# Refining an antibody against a phage head-tail connector

A largely helical surface, mixing charged and hydrophobic side chains, formed the binding site on the target, a phage gp6-like head-tail connector protein from Clostridium. The binder was an antibody Fv, with VH and VL each numbered sequentially. All structures and binding outcomes here came from computation rather than experiment.

Target: MDLEQVKKFLRVDFSEDDTYITLLIDVAKEYIVDAVGKYDETSARYKLLLFNIVSTLYENRQYTIDRSNEKVAYTLKSIILQLQL

Starting binder: VH: EVQLQESGPSLVKPSQTLSLTCSVTGDSDTEDLWSWIRKFPGNKLEYMGYIISNGLTAYHPSLKSRISITRDTSKNQHYLQLSSVTTEDTATYYCANFPGEYWGEGTLVTVSA VL: DIVLTQSPATLSVTPGDSVSLSCRASQSVGSSLHWYQQKSHESPRLLIKYASTLLSGIPSRFSGSGSGTDFTLSINSVETEDFGMYFCQQDIALIDTFGGGTKLEIK

Here is the predicted structure of the unmutated complex.
């Protein structure tokens, strides 16, 4: 389960958002599969991409769905390029 | 609101390098990704590549060996270079933001001997 | 490459007709699918972003739907200024792709 690892990455030390963050992990995996064709559970690069997508979604949860989509699309491109996926 | 304008030669000979400039004016400080797109005769669009605000670039695989996208942030310009052109590179070239809400007017480049 | 297949290639209609244009992706793009209109001698104009969000200034007769691999652009009561080319675009992959286009023409 990536929840505790993701919470450490987000620096969230409370449990009130656990259900929401679990949903964001699933959403982030869907974005990655759409962008790259797969999500490799054993890859540190894919895990780092996941953490960054979840962070983008979590930090921008106050924006409209369309605004969040734009930030995720940018994050995917930028992180995929940096990680050479 | 952002305005984009392409500039460069309209005629290029085969084997030469096509060089275009995209000049950006208006309130562009929220834009992080600048694209080059071309439209072939026959109304087919090809996404050529982009440059991000941190300088990273990505290119269409079919162009990877011939394309370079660069920028000059002090002039608010970004540039397309496409080397070793052939007549198959004849197209209207556009620059655009991300997502493509703002496009330049486009510039027709003909590659002919 | 994610291939976007638009159908039909050409759609001939009379003003006042309602139409639907299809875009099918070779793999899921989620909601990261955009629609453009391009008239002769003009730059592409973004109509719909993220499958269904109508851009400001675009007439309400335009709407978009779909997610995953199947997307539709609908025009209720086509007007004469609507004739031209329509393209879909995905931007989820590292390199974006466009569909082959649908030409909307007067019957």
């Amino acid at each position: 389960m990536d929840l505790e690892q993701v919470k450490k990455f987000l620096r969230v030390d409370f449990s009130e958002d656990d259900t929401y963050i679990t949903l964001l992990i699933d959403v982030a995996k869907e974005y990655i599969v759409d962008a790259v064709g797969k999500y490799d559970e054993t890859s540190a690069r894919y895990k780092l991409l996941l953490f960054n997508i979840v962070s983008t979604l979590y930090e921008n949860r106050q924006y409209t769905i369309d605004r969040s989509n734009e930030k995720v699309a940018y994050t995917l491109k930028s992180i995929i390029l940096q990680l050479q996926l | 609101e952002v305005q984009l304008q392409e500039s460069g030669p309209s005629l290029v000979k085969p084997s030469q390098t096509l060089s275009l400039t995209c000049s950006v004016t208006g309130d562009s400080d929220t834009e992080d990704l600048w694209s080059w797109i071309r439209k072939f005769p026959g109304n087919k669009l090809e996404y050529m590549g982009y440059i991000i605000s941190n300088g990273l670039t990505a290119y269409h695989p079919s162009l990877k060996s011939r394309i370079s996208i660069t920028r000059d942030t002090s002039k608010n310009q970004h540039y397309l270079q496409l080397s070793s052109v052939t007549t198959e590179d004849t197209a209207t070239y556009y620059c655009a933001n991300f997502p493509g809400e703002y496009w330049g007017e486009g510039t027709l480049v003909t590659v002919s001997a | 490459d994610i291939v976007l297949t638009q159908s039909p290639a050409t759609l001939s209609v009379t003003p006042g007709d309602s139409v639907s244009l299809s875009c099918r992706a070779s793999q899921s793009v989620g909601s990261s699918l955009h629609w453009y209109q391009q008239k002769s001698h003009e730059s592409p104009r973004l109509l719909i972003k993220y499958a269904s969000t109508l851009l400001s200034g675009i007439p309400s007769r335009f709407s978009g739907s779909g997610s995953g691999t199947d997307f539709t652009l609908s025009i209720n009561s086509v007007e004469t200024e609507d004739f031209g080319m329509y393209f879909c675009q995905q931007d989820i992959a590292l390199i974006d792709t466009f569909g082959g286009g649908t030409k909307l023409e007067i019957k």

Each trial modified the best design so far, called the reference.

## Trial 1

VH changed Y to F at position 50, which had packed on target K77 and L81. VL changed G to F at 30 and T to D at 53, hydrogen-bond partners of target D34 and D66. With these changes, predicted binding was far weaker than for the reference. No reliable binding arrangement emerged, leaving the cause unresolved.

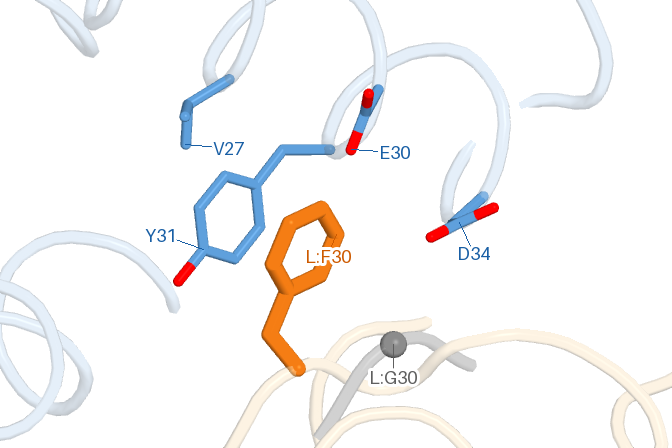
VL G to F at 30 near target Y31 and D34, with the old residue gray, the new orange and the target blue. Dashes in these pictures mark polar contacts in a single prediction; the description keeps to bonds found in a majority of the models.

## Trial 2

VL changed I to A at position 92, which had contacted target D34, A35 and L76, and D to E at 96, salt-bridged to target K77. Against the reference, the variant lost on predicted affinity. E96 kept the bridge, but A92 only grazed D34 and A35, suggesting that lost packing mattered.

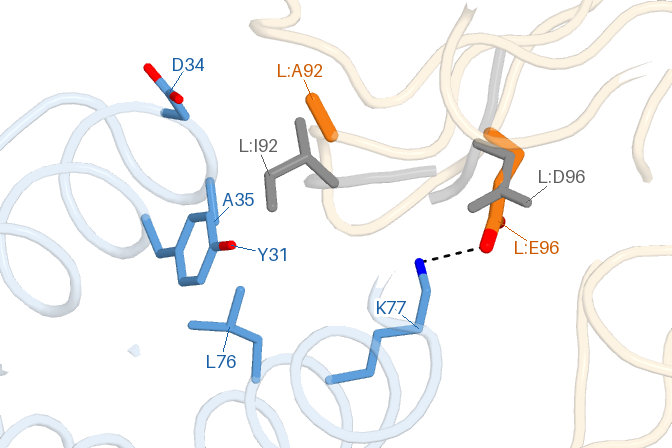
VL I to A at 92 and D to E at 96, with target A35, L76 and K77.

## Trial 3

VH changed A to L at position 58, beside target L81, and VL G to Q at 30, whose backbone had bonded to target D34. The pair was predicted to be strongly affinity-reducing. The complex could not be modelled confidently, so crowding at L81 remained conjecture.

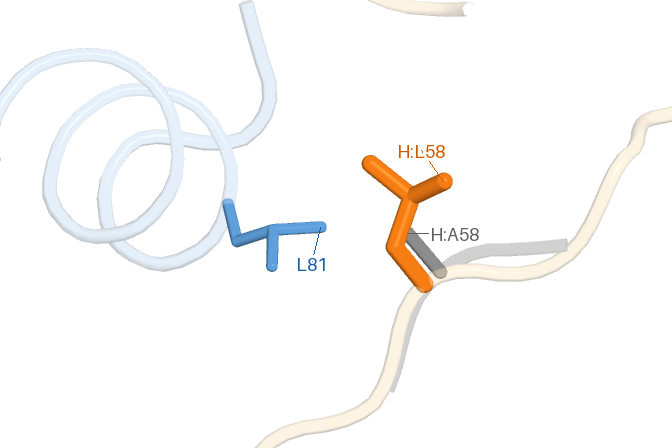
VH A to L at 58 beside target L81, overlaid on the reference pose.

## Trial 4

VL changed Q to R at position 27, which had brushed target D34; I to V at 92, against D34, A35 and L76; and L to I at 94, against I80 and L81, its backbone bonded to K77. Carrying these, the binder was essentially unchanged in predicted binding. R27 bonded to the backbone of D34 and A35, V92 lost L76, and I94 added packing on K77. Gains and losses may have balanced.

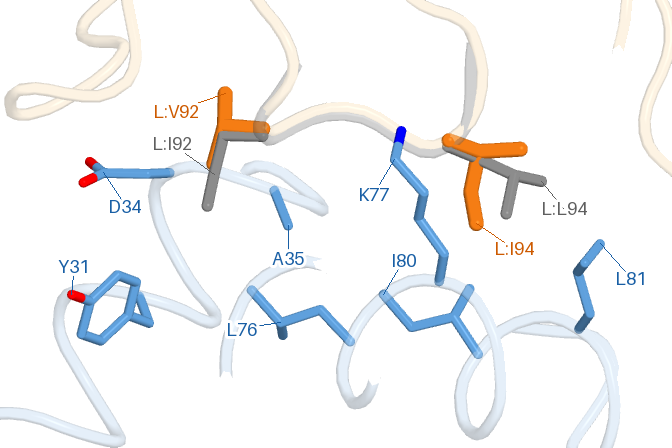
VL L to I at 94 and I to V at 92, with target A35, I80 and L81.

## Trial 5

VL changed Q to I at position 27, barely touching target D34, and T to F at 53, hydrogen-bonded to target D66. The swaps left an about equally good predicted binder. I27 made no lasting contact, but F53 packed on I65 and D66, and VL K49 bridged to D66, perhaps offsetting the lost bond.

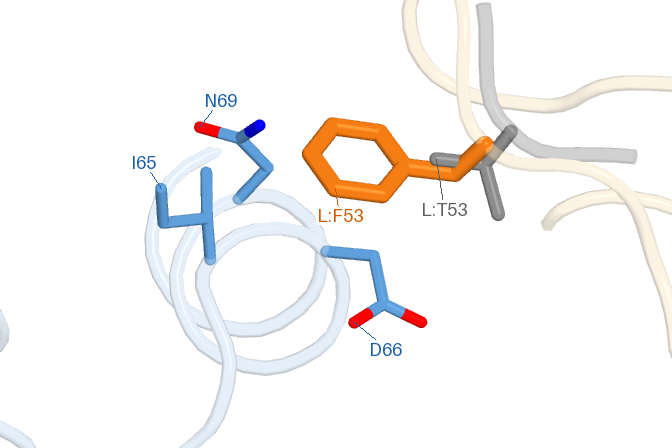
VL T to F at 53, with target I65 and D66.

## Trial 6

VL changed Y to A at position 50, in CDR-L2, where the ring had rested on target N69 and E70. With alanine in place, predicted binding was stronger, and this became the reference.

A50 packed on D66, which lost its bond to VL T53. VH L33 and F98 gained packing on target Y74, and VL Q27 bonded to the D34 backbone. Removing the bulky ring probably let the antibody settle better elsewhere.

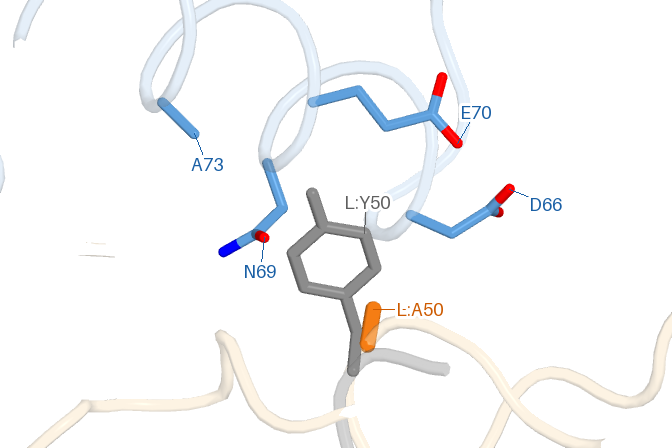
VL Y to A at 50, with target D66, N69 and E70.

## Trial 7

VL changed A to I at position 93, in CDR-L3, whose backbone had bonded to target K77. Against the reference, the variant lost heavily on predicted affinity. No dependable pose was found, suggesting too little room for a branched side chain.

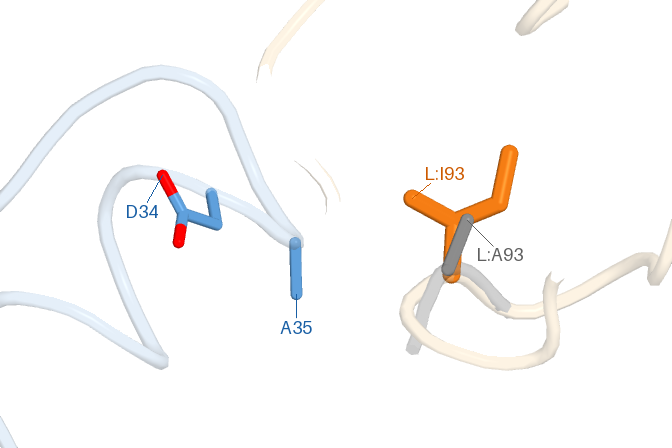
VL A to I at 93, with target D34 and A35.

## Trial 8

VL changed G to Q at position 30 and A to G at 93, whose backbones had bonded to target D34 and K77, respectively. The combination was predicted to be affinity-reducing. Q30 packed on target Y31 and D34 and bonded to D34, while G93 kept its bond. VL I92 lost target L76, but the contacts did not clearly explain the decline.

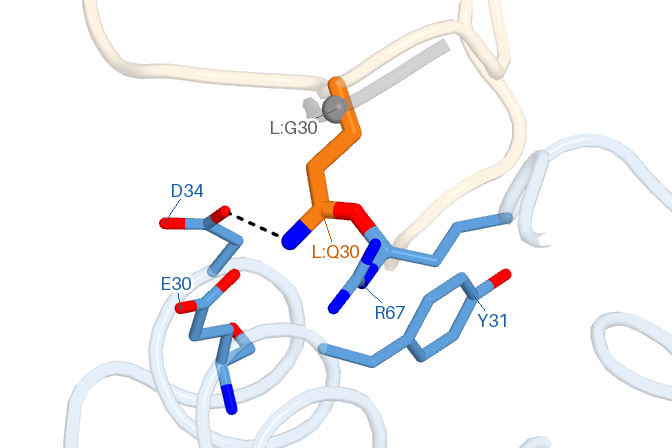
VL G to Q at 30, with target Y31 and D34.

## Trial 9

VH changed L to D at position 56, which had covered target L81 and Q82. VL changed S to D at 28 and S to V at 32, hydrogen-bonded to target D34 and N69. Carrying these, the binder was severely impaired in predicted binding.

D56 retained only L81, V32 packed on R67 and S68, and D28 hardly reached D34, which also lost its bonds to VL Q27 and G30. Placing carboxylates beside hydrophobic L81 and acidic D34 was plausibly costly.

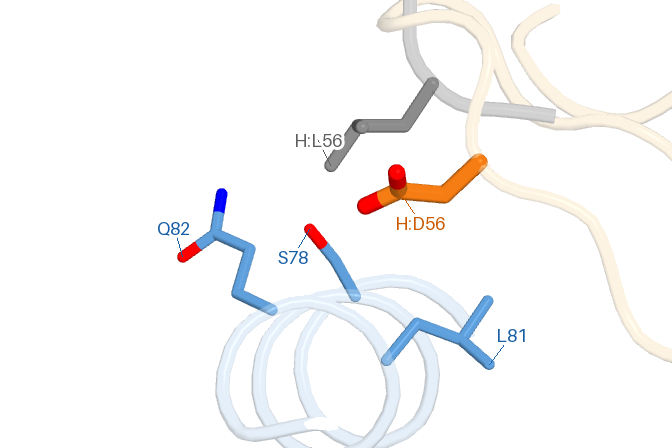
VH L to D at 56, with target L81 and Q82.

## Trial 10

VH changed Y to L at position 50, against target K77 and L81, and L to S at 56, against L81 and Q82. The swaps left a much weaker predicted binder. L50 merely grazed L81, and S56 lost Q82. Although VH I52 reached L81, the smaller residues probably covered this patch poorly.

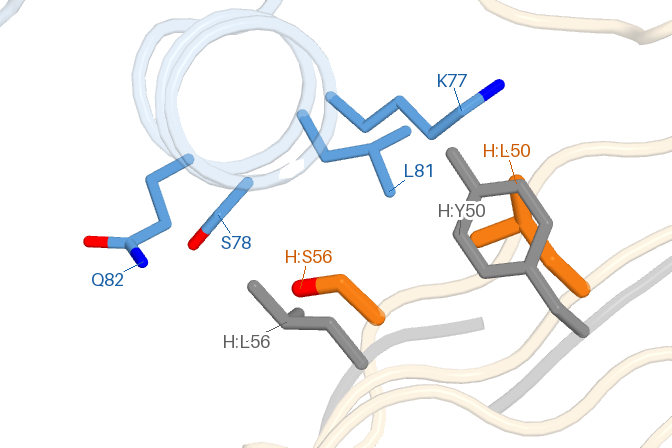
VH L to S at 56 and Y to L at 50, with target K77, L81 and Q82.

## Trial 11

VL changed G to Q at position 30, backbone-bonded to target D34, and L to V at 94, which had packed on target I80 and L81 and bonded to K77. With both in place, predicted binding was stronger, giving a new reference.

Q30 again engaged Y31 and D34, and V94 preserved the leucine's contacts. VH S53 gained a bond to target Y74, and VL S32 to target R67. Since Q30 had also appeared in losing variants, any benefit apparently depended on the accompanying changes.

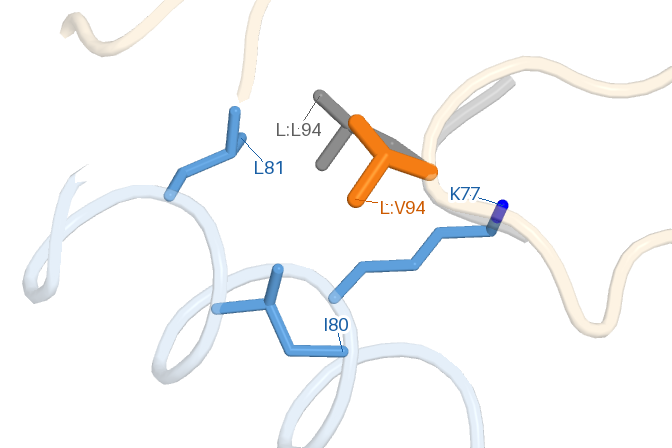
VL L to V at 94, with target K77, I80 and L81.

## Trial 12

VH changed E to D at position 31, which had no steady contact, and N to D at 54, which had skimmed target S78 and Q82. VL changed A to G at 93, backbone-bonded to target K77. The variant won on predicted affinity and became the reference.

D31 stayed uninvolved, D54 hydrogen-bonded to Q82, and G93 kept its bond. VL I92 gained a backbone bond to target Y31. The new bonds may have helped, but no change was isolated.

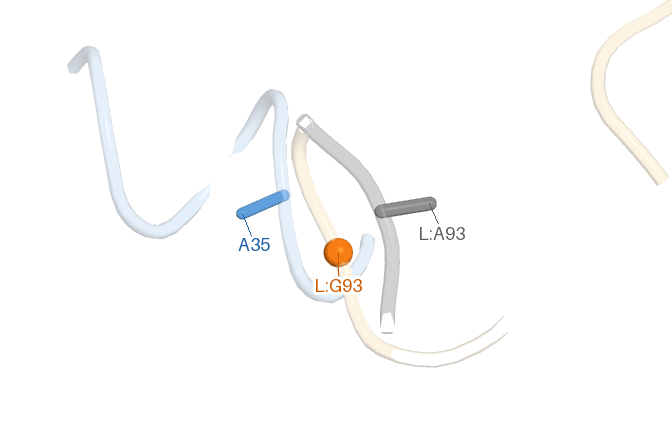
VL A to G at 93, beside target A35.

## Trial 13

VH changed D to N at position 32, against target Y74, and VL Q to F at 27, bonded to the target D34 backbone. The pair was predicted to be strongly affinity-reducing. N32 scarcely touched Y74, while F27 packed on V33 and D34 but could not supply glutamine's hydrogen bond. Either loss could have contributed.

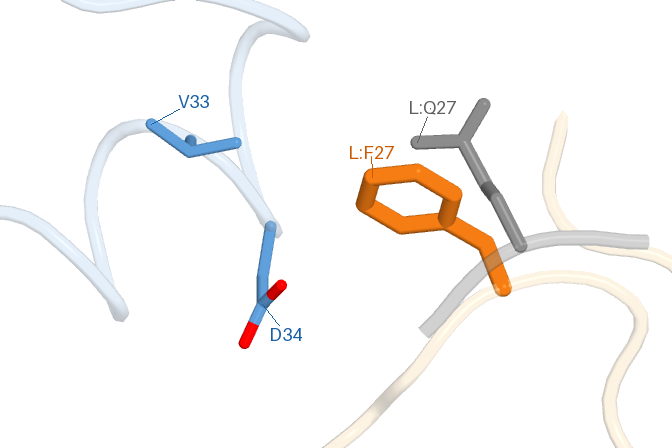
VL Q to F at 27, with target V33 and D34.

## Trial 14

VH changed D to G at position 32, against target Y74, and VL I to L at 92, against target Y31, D34 and A35. Carrying both, the binder was impaired in predicted binding. G32 offered Y74 little contact, and L92 kept its packing but lost the backbone bond to Y31, both plausible costs.

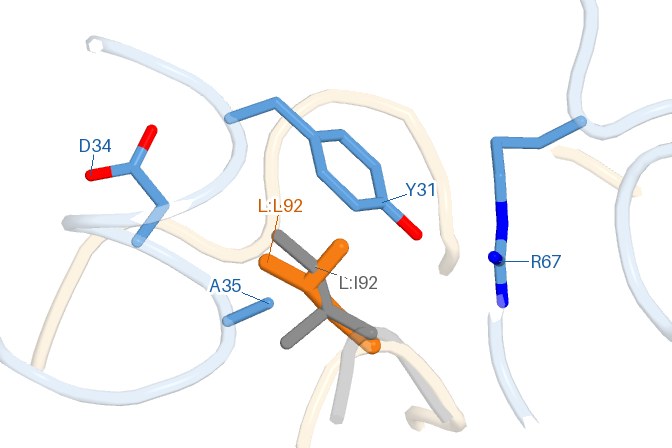
VL I to L at 92, with target Y31, D34 and A35.

## Trial 15

VH changed D to F at position 32, against target Y74, and D to N at 54, bonded to target Q82. VL changed S to T at 31, at the edge of target R67. The swaps left a far weaker predicted binder. F32 still packed on Y74 and T31 stayed marginal. N54 lost the Q82 bond, though that may not explain so large a drop.

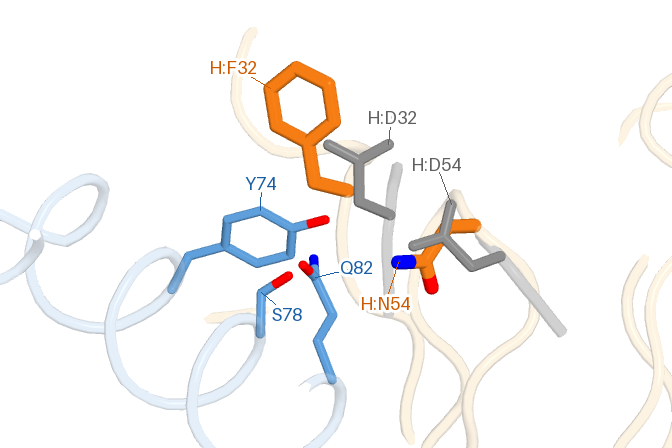
VH D to F at 32 and D to N at 54, with target Y74 and Q82.

## Trial 16

VL changed I to Y at position 92, against target Y31, D34 and A35, and G to F at 93, backbone-bonded to target K77. With these rings in place, predicted binding was far weaker. No credible complex emerged; as in trial 7, added bulk probably crowded CDR-L3.

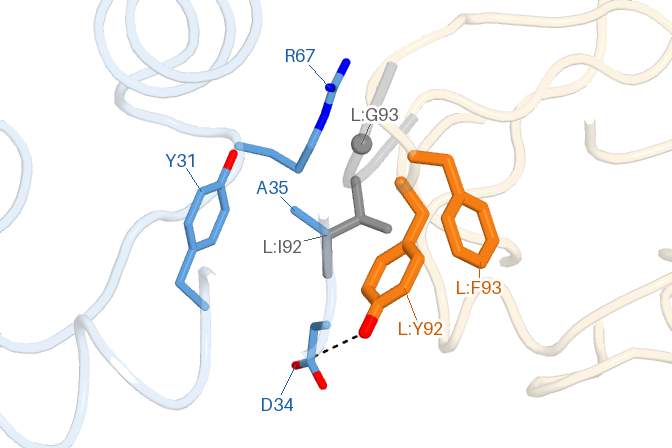
VL I to Y at 92 and G to F at 93, with target Y31, D34 and A35.

## Trial 17

VH changed D to Y at position 32, against target Y74, and VL I to L at 95, which had no steady contact. The variant won on predicted affinity and became the reference.

Y32 packed on Y74, while L95 remained uninvolved. VH F98 gained packing on target E70, and VL V94 on K77. Aromatic packing may have helped, but phenylalanine had also reached Y74 in a losing variant, so a ring alone did not ensure improvement.

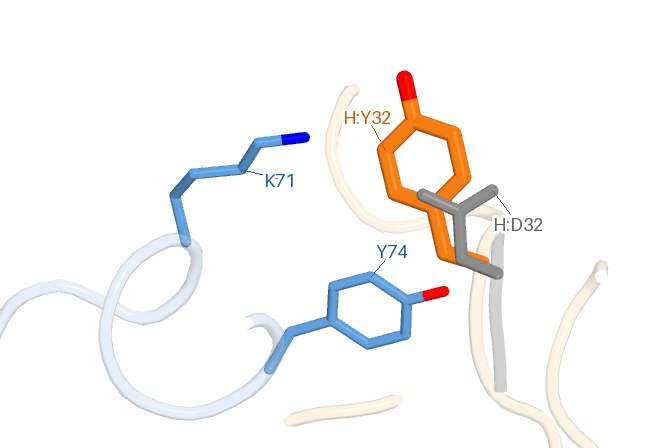
VH D to Y at 32, with target K71 and Y74.

## What the predictions favored

The best design, from trial 17, far surpassed the start in predicted binding and had a confidently modelled interface. It carried VH D31, Y32 and D54 and VL Q30, A50, G93, V94 and L95.

Final binder: VH: EVQLQESGPSLVKPSQTLSLTCSVTGDSDTDYLWSWIRKFPGNKLEYMGYIISDGLTAYHPSLKSRISITRDTSKNQHYLQLSSVTTEDTATYYCANFPGEYWGEGTLVTVSA VL: DIVLTQSPATLSVTPGDSVSLSCRASQSVQSSLHWYQQKSHESPRLLIKAASTLLSGIPSRFSGSGSGTDFTLSINSVETEDFGMYFCQQDIGVLDTFGGGTKLEIK

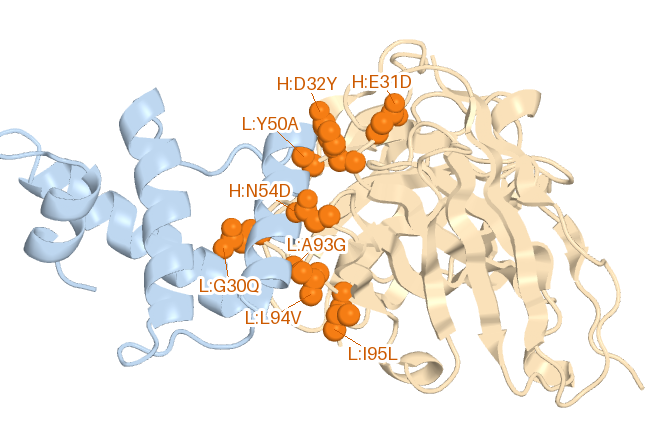
The final complex, with target pale blue, binder pale orange and changed side chains as orange spheres.

The predictions favored aromatic and aliphatic cover for target Y74, I80 and L81, supplied by VH Y32, L33, Y50, I52, L56 and F98 and VL V94. Target K77 paired with acidic VL D96 and the backbone at VL 93, while target R67 and E70 met opposite charges in VL D91 and K49. Target D34 suited neutral hydrogen-bond donors at VL 27, 28 and 30, with branched I92 packing alongside.

The clearest lessons, from single changes, favored alanine over tyrosine at VL 50 and little bulk at VL 93. Combined changes more tentatively argued against small polar residues at VH 56, replacing VH Y50, an acid at VL 28, and either alanine or a large ring at VL 92.